Interviewer: Let's open with the chemical problem. The target is a transcriptional regulator of the HxlR family, from Streptomyces. What does the chosen site ask of a binder?

Designer: It asks for two things at once. The target's helices offer positive charge at Arg51, Lys59 and Arg66, but acids such as Glu48, Glu58 and Glu70 sit among them. Beside these lies a greasier loop, Leu82, Pro83 and Leu84, and strands carrying Arg76, Thr86 and Tyr88. A binder has to pair charges without meeting its own kind, and still bury some hydrophobic surface. Ours is a 67-residue minibinder that mostly uses its helix 2, with help from helix 1. Every structure and every binding outcome we discuss is computed; nothing here has been measured.

Interviewer: Here are the sequences we start from.

Target: MAKGSTMTRGRARDTEVCGVTAAIAVIDGKWKTALLWLLESGPHRPAELRRRLPGLSEKVLTQALREMAEDGLVHREVYDVLPLKTEYSLTDVGRELSELLGPVSDWGHRRLERLSGDRVAP

Starting binder, the first incumbent: SLSLAEKKAIYFEIYQIQRPALYQQVLRYIEEKGITSPEEQKQAIEDAMHDLYVDYLMALLEAEEAQ

Co-folded model of the target and the binder:
Amino acid sequence: MAKGSTMTRGRARDTEVCGVTAAIAVIDGKWKTALLWLLESGPHRPAELRRRLPGLSEKVLTQALREMAEDGLVHREVYDVLPLKTEYSLTDVGRELSELLGPVSDWGHRRLERLSGDRVAP
Amino acid sequence: SLSLAEKKAIYFEIYQIQRPALYQQVLRYIEEKGITSPEEQKQAIEDAMHDLYVDYLMALLEAEEAQ
């Protein structure tokens, strides 16, 4: 295992009780799933991402992108040409996760609808 | 062996130098591409300045994590 022997507590937080817990840990927060969705269509400049996500500040965007890069979900490319530009894109791992999140997102959306108007009996 | 605060001050100074240089690059880009719409010119400038600021913030975060 060359680089696969990373610290298990990195972005997985405290423990790796199961794979689902580990996966959820890397997409925590409000914006990361939306960023994954936007990046499915290809590389984006930070300004493009911010325009597509109203309410997202530069600081929050930067923090989310940094964390996603640390977790191996996005790749940051800097082009040394004029004008200089930086683009973010999905890695193979990020694309795989994004594809797997479609059904999860559907389930989660239905859960939010249930919680907003109904509390499931004990 | 610079302190975190000294590193951040250096990154800010670099950013302050980079802003006017990038602005000139964007003006040249606007001219070269023949962008005449005021709205498109403004967008090109704002996008570049926003992207530079994100790069600066990224450098600060990397410095904090490296300690």

Interviewer: The first variant puts leucine in place of Tyr29, on the binder's helix 1. Would you label it gain, loss or neutral with respect to predicted binding?

Designer: Tyr29 rests against the target's Pro83. Neutral, by prediction, so the incumbent stays. Leu29 still covers Pro83, and the binder's Leu22 and Gln25 now reach that proline too, while Asp55 touches the target's Thr86. Probably either side chain is large and hydrophobic enough to cover a proline.

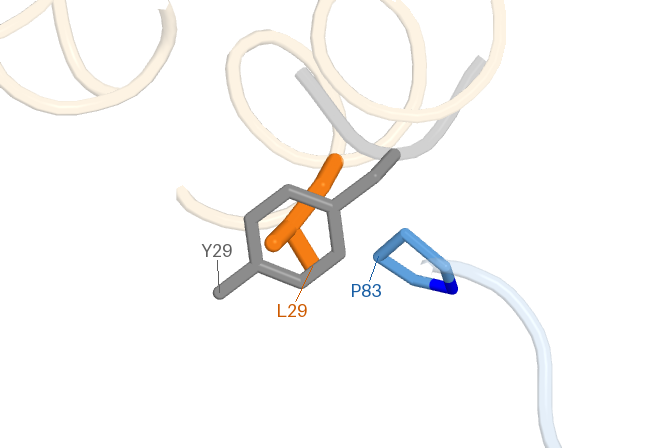
Leucine in place of Tyr29, with the old side chain in gray, the new one in orange and the target's Pro83 in blue. Dashes in these pictures mark polar contacts in a single prediction; the description keeps to bonds found in a majority of the models.

Interviewer: Next, threonine in place of His50, on helix 2. Is that likely to make the binder stickier toward the target?

Designer: His50 lies against the target's Arg50 and Glu58 and hydrogen-bonds to Glu58. Yes, likely stickier: the variant is predicted to be better, and it becomes the incumbent. Thr50 keeps the hydrogen bond to Glu58 and sits against Ala47 instead of Arg50. My inference is that threonine's smaller side chain fits more easily here while still hydrogen-bonding.

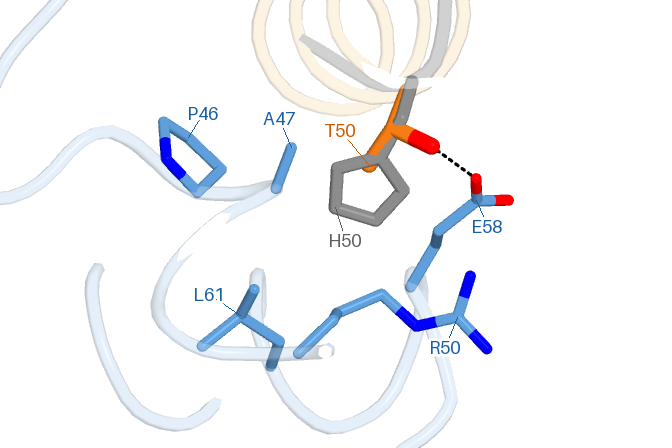
Threonine in place of His50, shown with the target's Ala47, Arg50 and Glu58.

Interviewer: Now phenylalanine in place of Leu61, further along helix 2. Does it compromise recognition of the target?

Designer: Leu61 nestles among the target's Thr62, Gln63 and Arg66. Yes, recognition is predicted to be compromised, and the incumbent stays. Phe61 touches the same three residues, but the binder's Val54 loses its contact with Glu58. The bulkier ring may be disturbing its surroundings, though the contacts give only a faint sign of that.

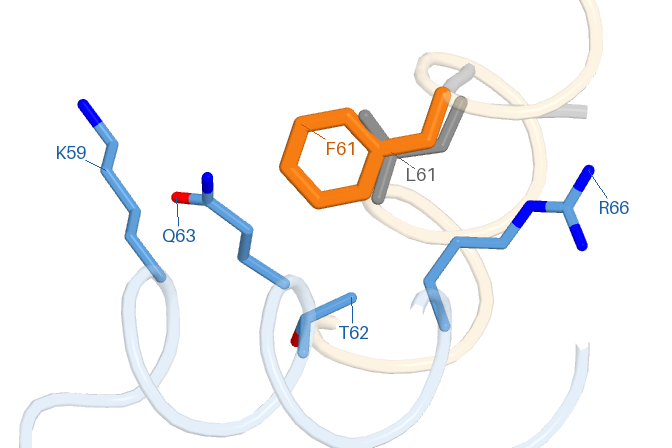
Phenylalanine in place of Leu61, shown with the target's Thr62, Gln63 and Arg66.

Interviewer: What about leucine in place of Asp51, near the middle of the helix 2 contact? Is that variant worth synthesizing if my goal is a stronger predicted interaction?

Designer: Asp51 forms a salt bridge with the target's Arg45, touches Pro46 and hydrogen-bonds to the backbone of Ala47. No, it probably binds much worse, so the incumbent stays. The model can't place this variant reliably, which leaves no new contacts to read. The likely reason is plain: leucine has no charge to offer Arg45 and can't hydrogen-bond through its side chain.

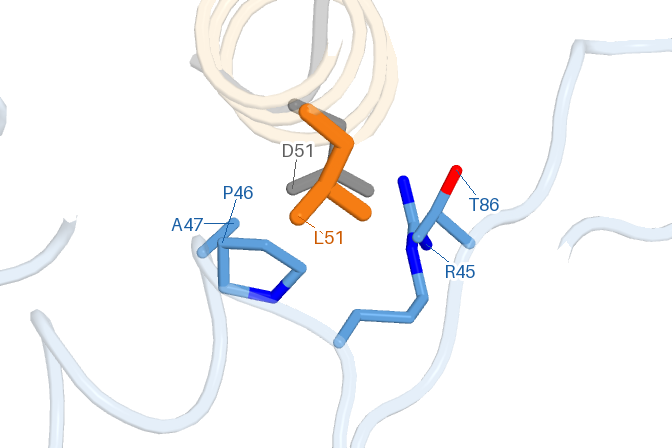
Leucine in place of Asp51, laid onto the earlier design's pose, with the target's Arg45, Pro46, Ala47 and Thr86.

Interviewer: The next variant carries two mutations, threonine in place of Val26 on helix 1 and threonine in place of Asp55 on helix 2. Gain, loss or neutral?

Designer: Val26 only grazes the target's Pro83. Asp55 has a salt bridge with Arg76 and a hydrogen bond to Thr86. A predicted gain, and the pair is carried forward in the new incumbent. Thr26 still only grazes Pro83, and Thr55 hydrogen-bonds to Arg76. Elsewhere, the binder's Glu46 picks up a salt bridge with Arg51, while Gln25 lets go of Leu82. Giving up a salt bridge doesn't obviously explain a gain, and we can't tell which mutation matters.

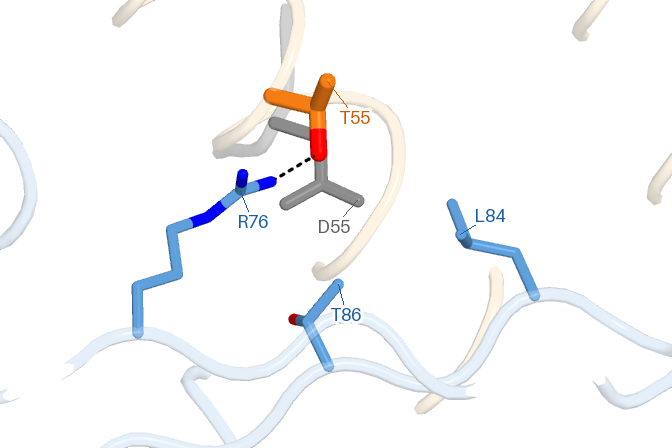
Threonine in place of Asp55, shown with the target's Arg76, Leu84 and Thr86.

Interviewer: Back to position 50, with tyrosine in place of Thr50. Is the binder likely to get stickier?

Designer: In this incumbent Thr50 sits against the target's Pro46 and Ala47. No, likely much less sticky, so the incumbent stays. Tyr50 reaches Ala47, Arg50 and Glu58 but leaves Pro46, and Thr26 and Ala48 of the binder move onto Pro83. More contact, then, yet a worse prediction. I'd infer that the ring is too big for the space.

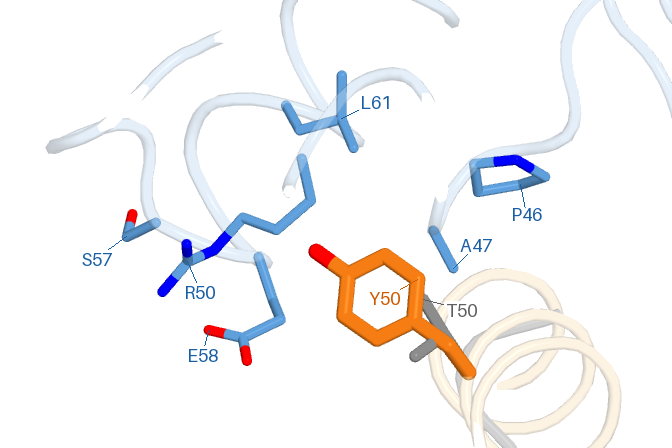
Tyrosine in place of Thr50, shown with the target's Pro46, Ala47, Arg50 and Glu58.

Interviewer: Then leucine in place of Met58, on helix 2. Does that compromise recognition?

Designer: Met58 touches the target's Thr62, Arg66 and Tyr88. No, recognition is predicted to improve, and this variant becomes the incumbent. Leu58 keeps Thr62 and Arg66 and trades Tyr88 for Arg76. The contacts are about as many as before, so they don't explain the gain. Leucine's stiffer side chain may lose less freedom on binding, but that is a guess.

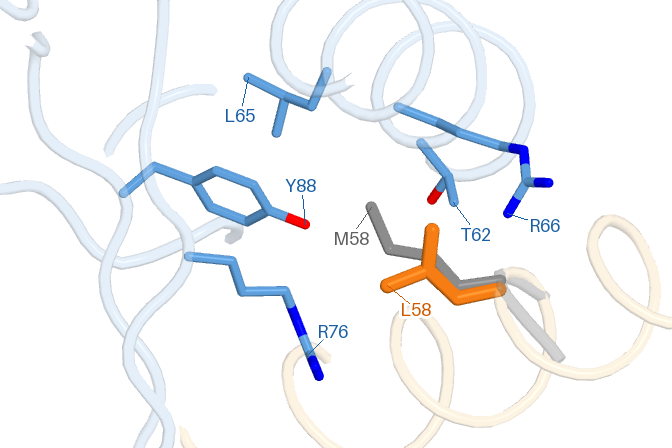
Leucine in place of Met58, shown with the target's Thr62, Arg66, Arg76 and Tyr88.

Interviewer: Two mutations again: isoleucine in place of Leu22 on helix 1, and isoleucine in place of Leu61 on helix 2. Worth synthesizing, if I want a better predicted binder?

Designer: Leu22 covers the target's Pro83 and Leu84, and Leu61 covers Gln63 and Arg66. Probably not; predicted binding looks unchanged, and the incumbent stays. Ile22 has only a light touch on the loop, Ile61 keeps Gln63 alone, and the binder's Ala48 moves onto Pro83. Since isoleucine is as hydrophobic as leucine and similar in size, a small effect is unsurprising.

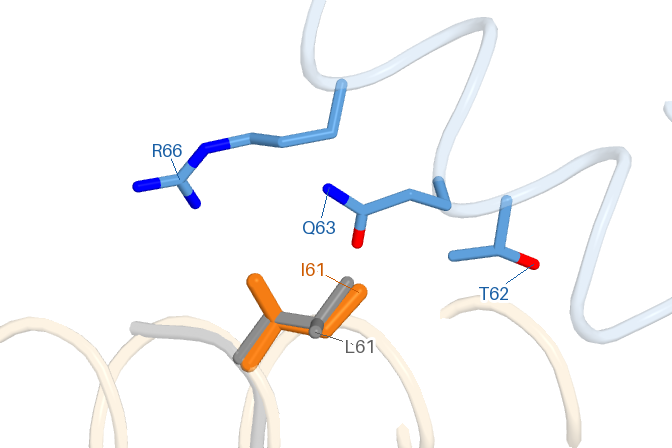
Isoleucine in place of Leu61, shown with the target's Thr62, Gln63 and Arg66.

Interviewer: Asparagine in place of Glu46, at the start of the helix 2 contact. Gain, loss or neutral?

Designer: Glu46 holds a salt bridge with the target's Arg51. Neutral, by prediction; the incumbent stays. Asn46 merely brushes Ala47 and Arg51, so the salt bridge is gone at no visible cost. Perhaps that's because the binder's Asp47 also pairs with Arg51.

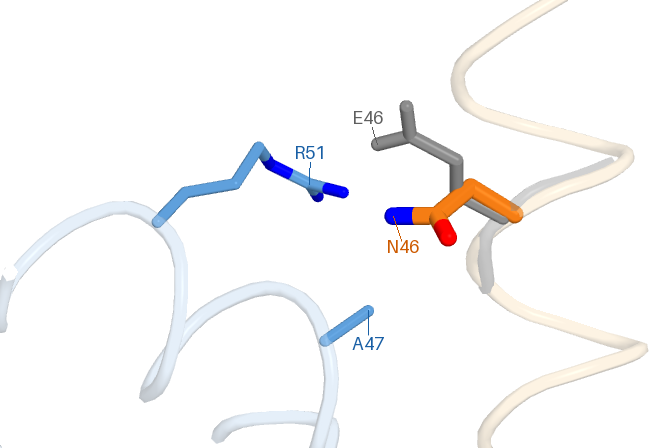
Asparagine in place of Glu46, shown with the target's Ala47 and Arg51.

Interviewer: And asparagine in place of Thr50? Stickier?

Designer: Thr50 now touches the target's Pro46, Ala47 and Glu58, and hydrogen-bonds to Glu58. No, likely less sticky, and the incumbent stays. Asn50 keeps the hydrogen bond but touches only Ala47 otherwise, while Thr26 moves onto Pro83. So the hydrogen bond alone doesn't seem to be enough. Threonine also brings a methyl group, which asparagine lacks.

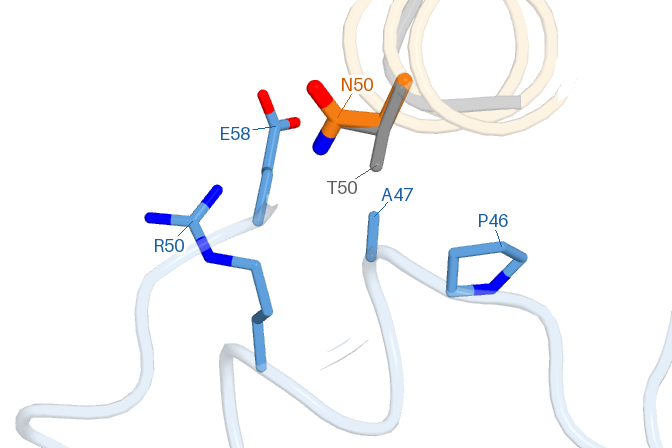
Asparagine in place of Thr50, shown with the target's Pro46, Ala47, Arg50 and Glu58.

Interviewer: Aspartate in place of Glu46 keeps the charge but shortens the side chain. Is recognition compromised?

Designer: Glu46 is still paired with the target's Arg51 in the incumbent. No, recognition is predicted to be unaffected, and the incumbent stays. Asp46 makes the same salt bridge. With the charge retained, little has changed chemically.

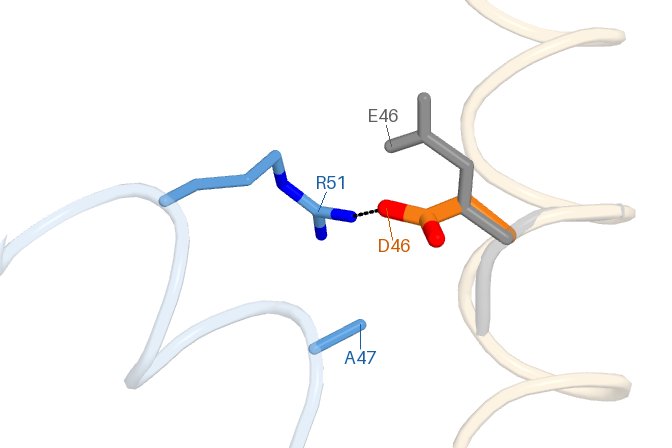
Aspartate in place of Glu46, shown with the target's Ala47 and Arg51.

Interviewer: Another pair: leucine in place of Gln25 on helix 1, and glutamine in place of Asp47 on helix 2. Worth making, if the aim is a better predicted binder?

Designer: Gln25 has a light touch on the target's Leu82 and Pro83. Asp47 touches Arg45 and has a salt bridge with Arg51, although it also sits near the like charge of Glu48. No, it probably binds much worse; the incumbent stays. Leu25 just grazes Leu82. Gln47 still touches Arg45 and hydrogen-bonds to Glu48, but its salt bridge with Arg51 is gone. That lost charge pairing is my suspect, though the two mutations aren't separated.

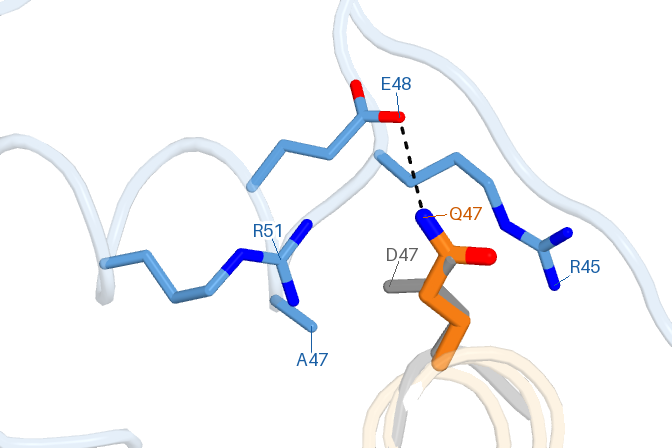
Glutamine in place of Asp47, shown with the target's Arg45, Ala47, Glu48 and Arg51.

Interviewer: Methionine in place of Ala48 together with glutamine in place of Leu58, both on helix 2. Your label?

Designer: Ala48 makes slight contact with the target's Arg45 and Leu84, while Leu58 sits against Thr62, Arg66 and Arg76. A large predicted loss, so the incumbent stays. Met48 does gain Pro83 and Leu84, but Gln58 only skims its neighbors, and the binder's Glu46 loses its salt bridge with Arg51. A polar side chain where a hydrophobic one was packed is a plausible culprit, but Met48 can't be cleared.

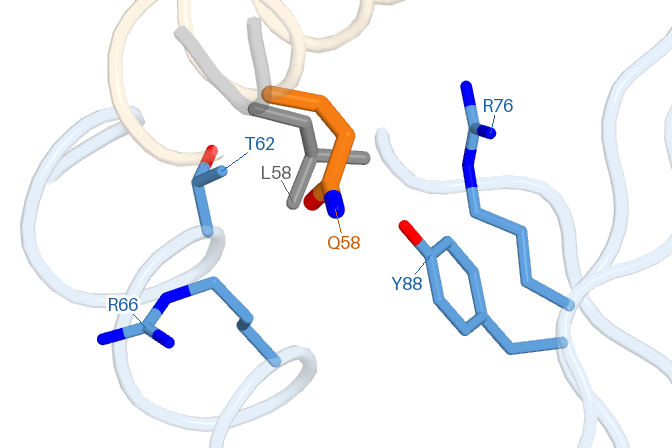
Glutamine in place of Leu58, shown with the target's Thr62, Arg66, Arg76 and Tyr88.

Interviewer: Glutamine in place of Asp47 returns, now alongside glutamine in place of Leu57. Likely stickier?

Designer: Asp47 has the same role as before, and Leu57 lies against the target's Lys59 and Thr62. No, likely far less sticky; the incumbent stays. Gln47 touches Arg45 and Ala47 and hydrogen-bonds to Arg51. Gln57 keeps only Thr62, and the binder's Leu61 loses Gln63. Replacing the acid with a neutral side chain may again be costly, but the loss of hydrophobic Leu57 could contribute as well.

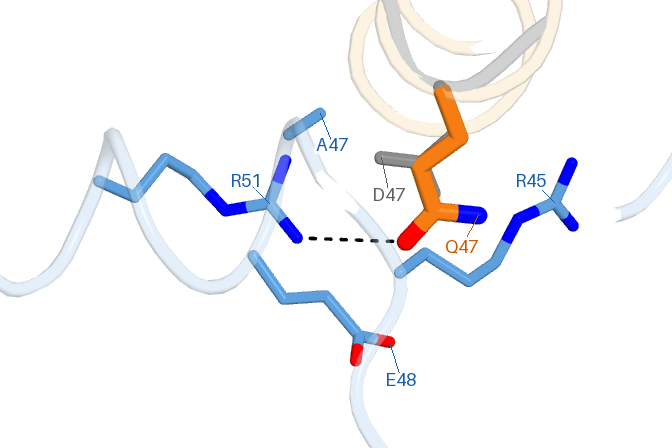
Glutamine in place of Asp47, in the variant that also changes Leu57, shown with the target's Arg45, Ala47, Glu48 and Arg51.

Interviewer: Isoleucine in place of Leu61, this time by itself. Does it compromise recognition?

Designer: Leu61 touches the target's Gln63 and Arg66. No, recognition is predicted to be unaffected, and the incumbent stays. Ile61 keeps Arg66 and drops Gln63. The two side chains are close in size and greasiness, so position 61 seems to accept either.

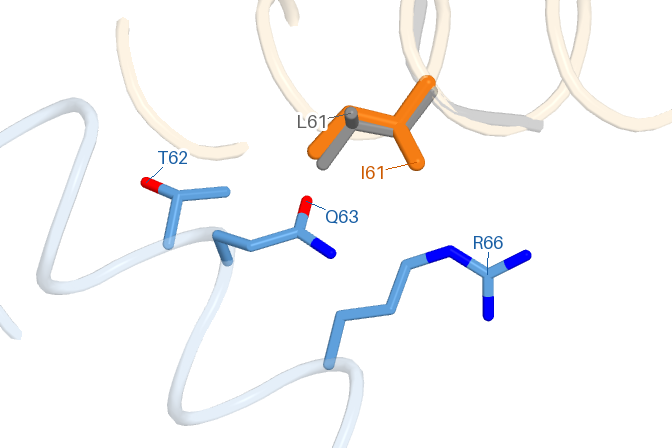
Isoleucine in place of Leu61 as a single mutation, shown with the target's Thr62, Gln63 and Arg66.

Interviewer: Glutamate in place of Asp47, combined with arginine in place of Leu61. Worth synthesizing?

Designer: Asp47 pairs with the target's Arg51, and Leu61 covers Gln63 and Arg66. No, it probably binds much worse, and the incumbent stays. The model gives no trustworthy placement, so there are no new contacts to discuss. Arg61 would bring positive charge toward Arg66, which is a likely problem, but the longer acid at 47 could matter too.

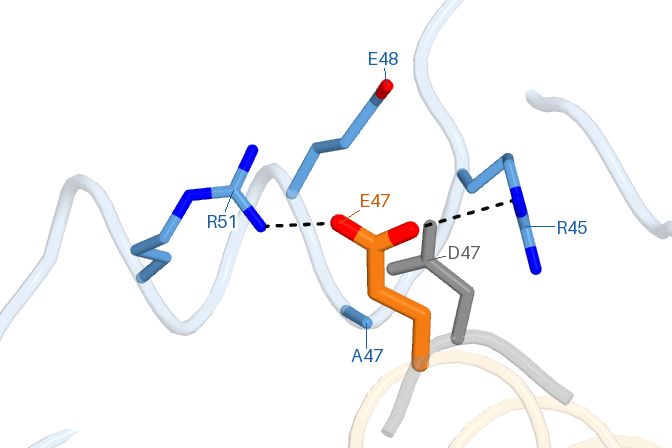
Glutamate in place of Asp47, shown with the target's Arg45, Ala47, Glu48 and Arg51.

Interviewer: So which design stands as the overall best?

Designer: The incumbent that has threonine at 26, 50 and 55 and leucine at 58. It is predicted to bind far better than the starting design.

Final binder: SLSLAEKKAIYFEIYQIQRPALYQQTLRYIEEKGITSPEEQKQAIEDAMTDLYVTYLLALLEAEEAQ

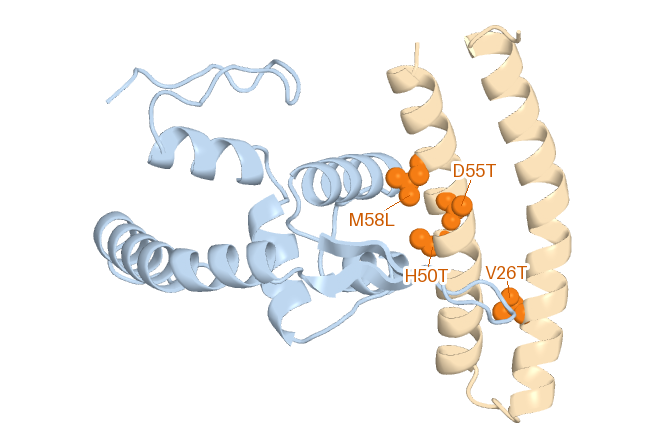
The whole final complex, with the target in pale blue, the binder in pale orange and the side chains that differ from the start as orange spheres.

Interviewer: What does this target want from a binder, then?

Designer: The predictions favor a helix 2 that mixes well-placed acids with hydrophobic side chains. Keep Asp51: in the final model it pairs with the target's Arg45 and hydrogen-bonds to Thr86, and its replacement by leucine is one of the clearest predicted losses. Keep Asp47 opposite Arg51 as well, with some doubt, because every variant that changes it also changes something else. Glu46 is more forgiving.

At 50, favor a small side chain that can both pack and hydrogen-bond near Glu58. Threonine is predicted to beat histidine, asparagine and, by a wide margin, tyrosine. Leucine at 58 is favored over methionine, and glutamine there is suspect. At 61, leucine or isoleucine serves, while phenylalanine is too much and arginine looks risky. Leucine at 57 is probably worth keeping. On helix 1, a hydrophobic residue at 29 covers Pro83, and tyrosine or leucine will do.

Above all, the predictions favor keeping the acids at 51 and 47 that face the target's arginines, and not forcing bulk into position 50. The threonines at 26 and 55 are favored only as a pair, for reasons the contacts leave open.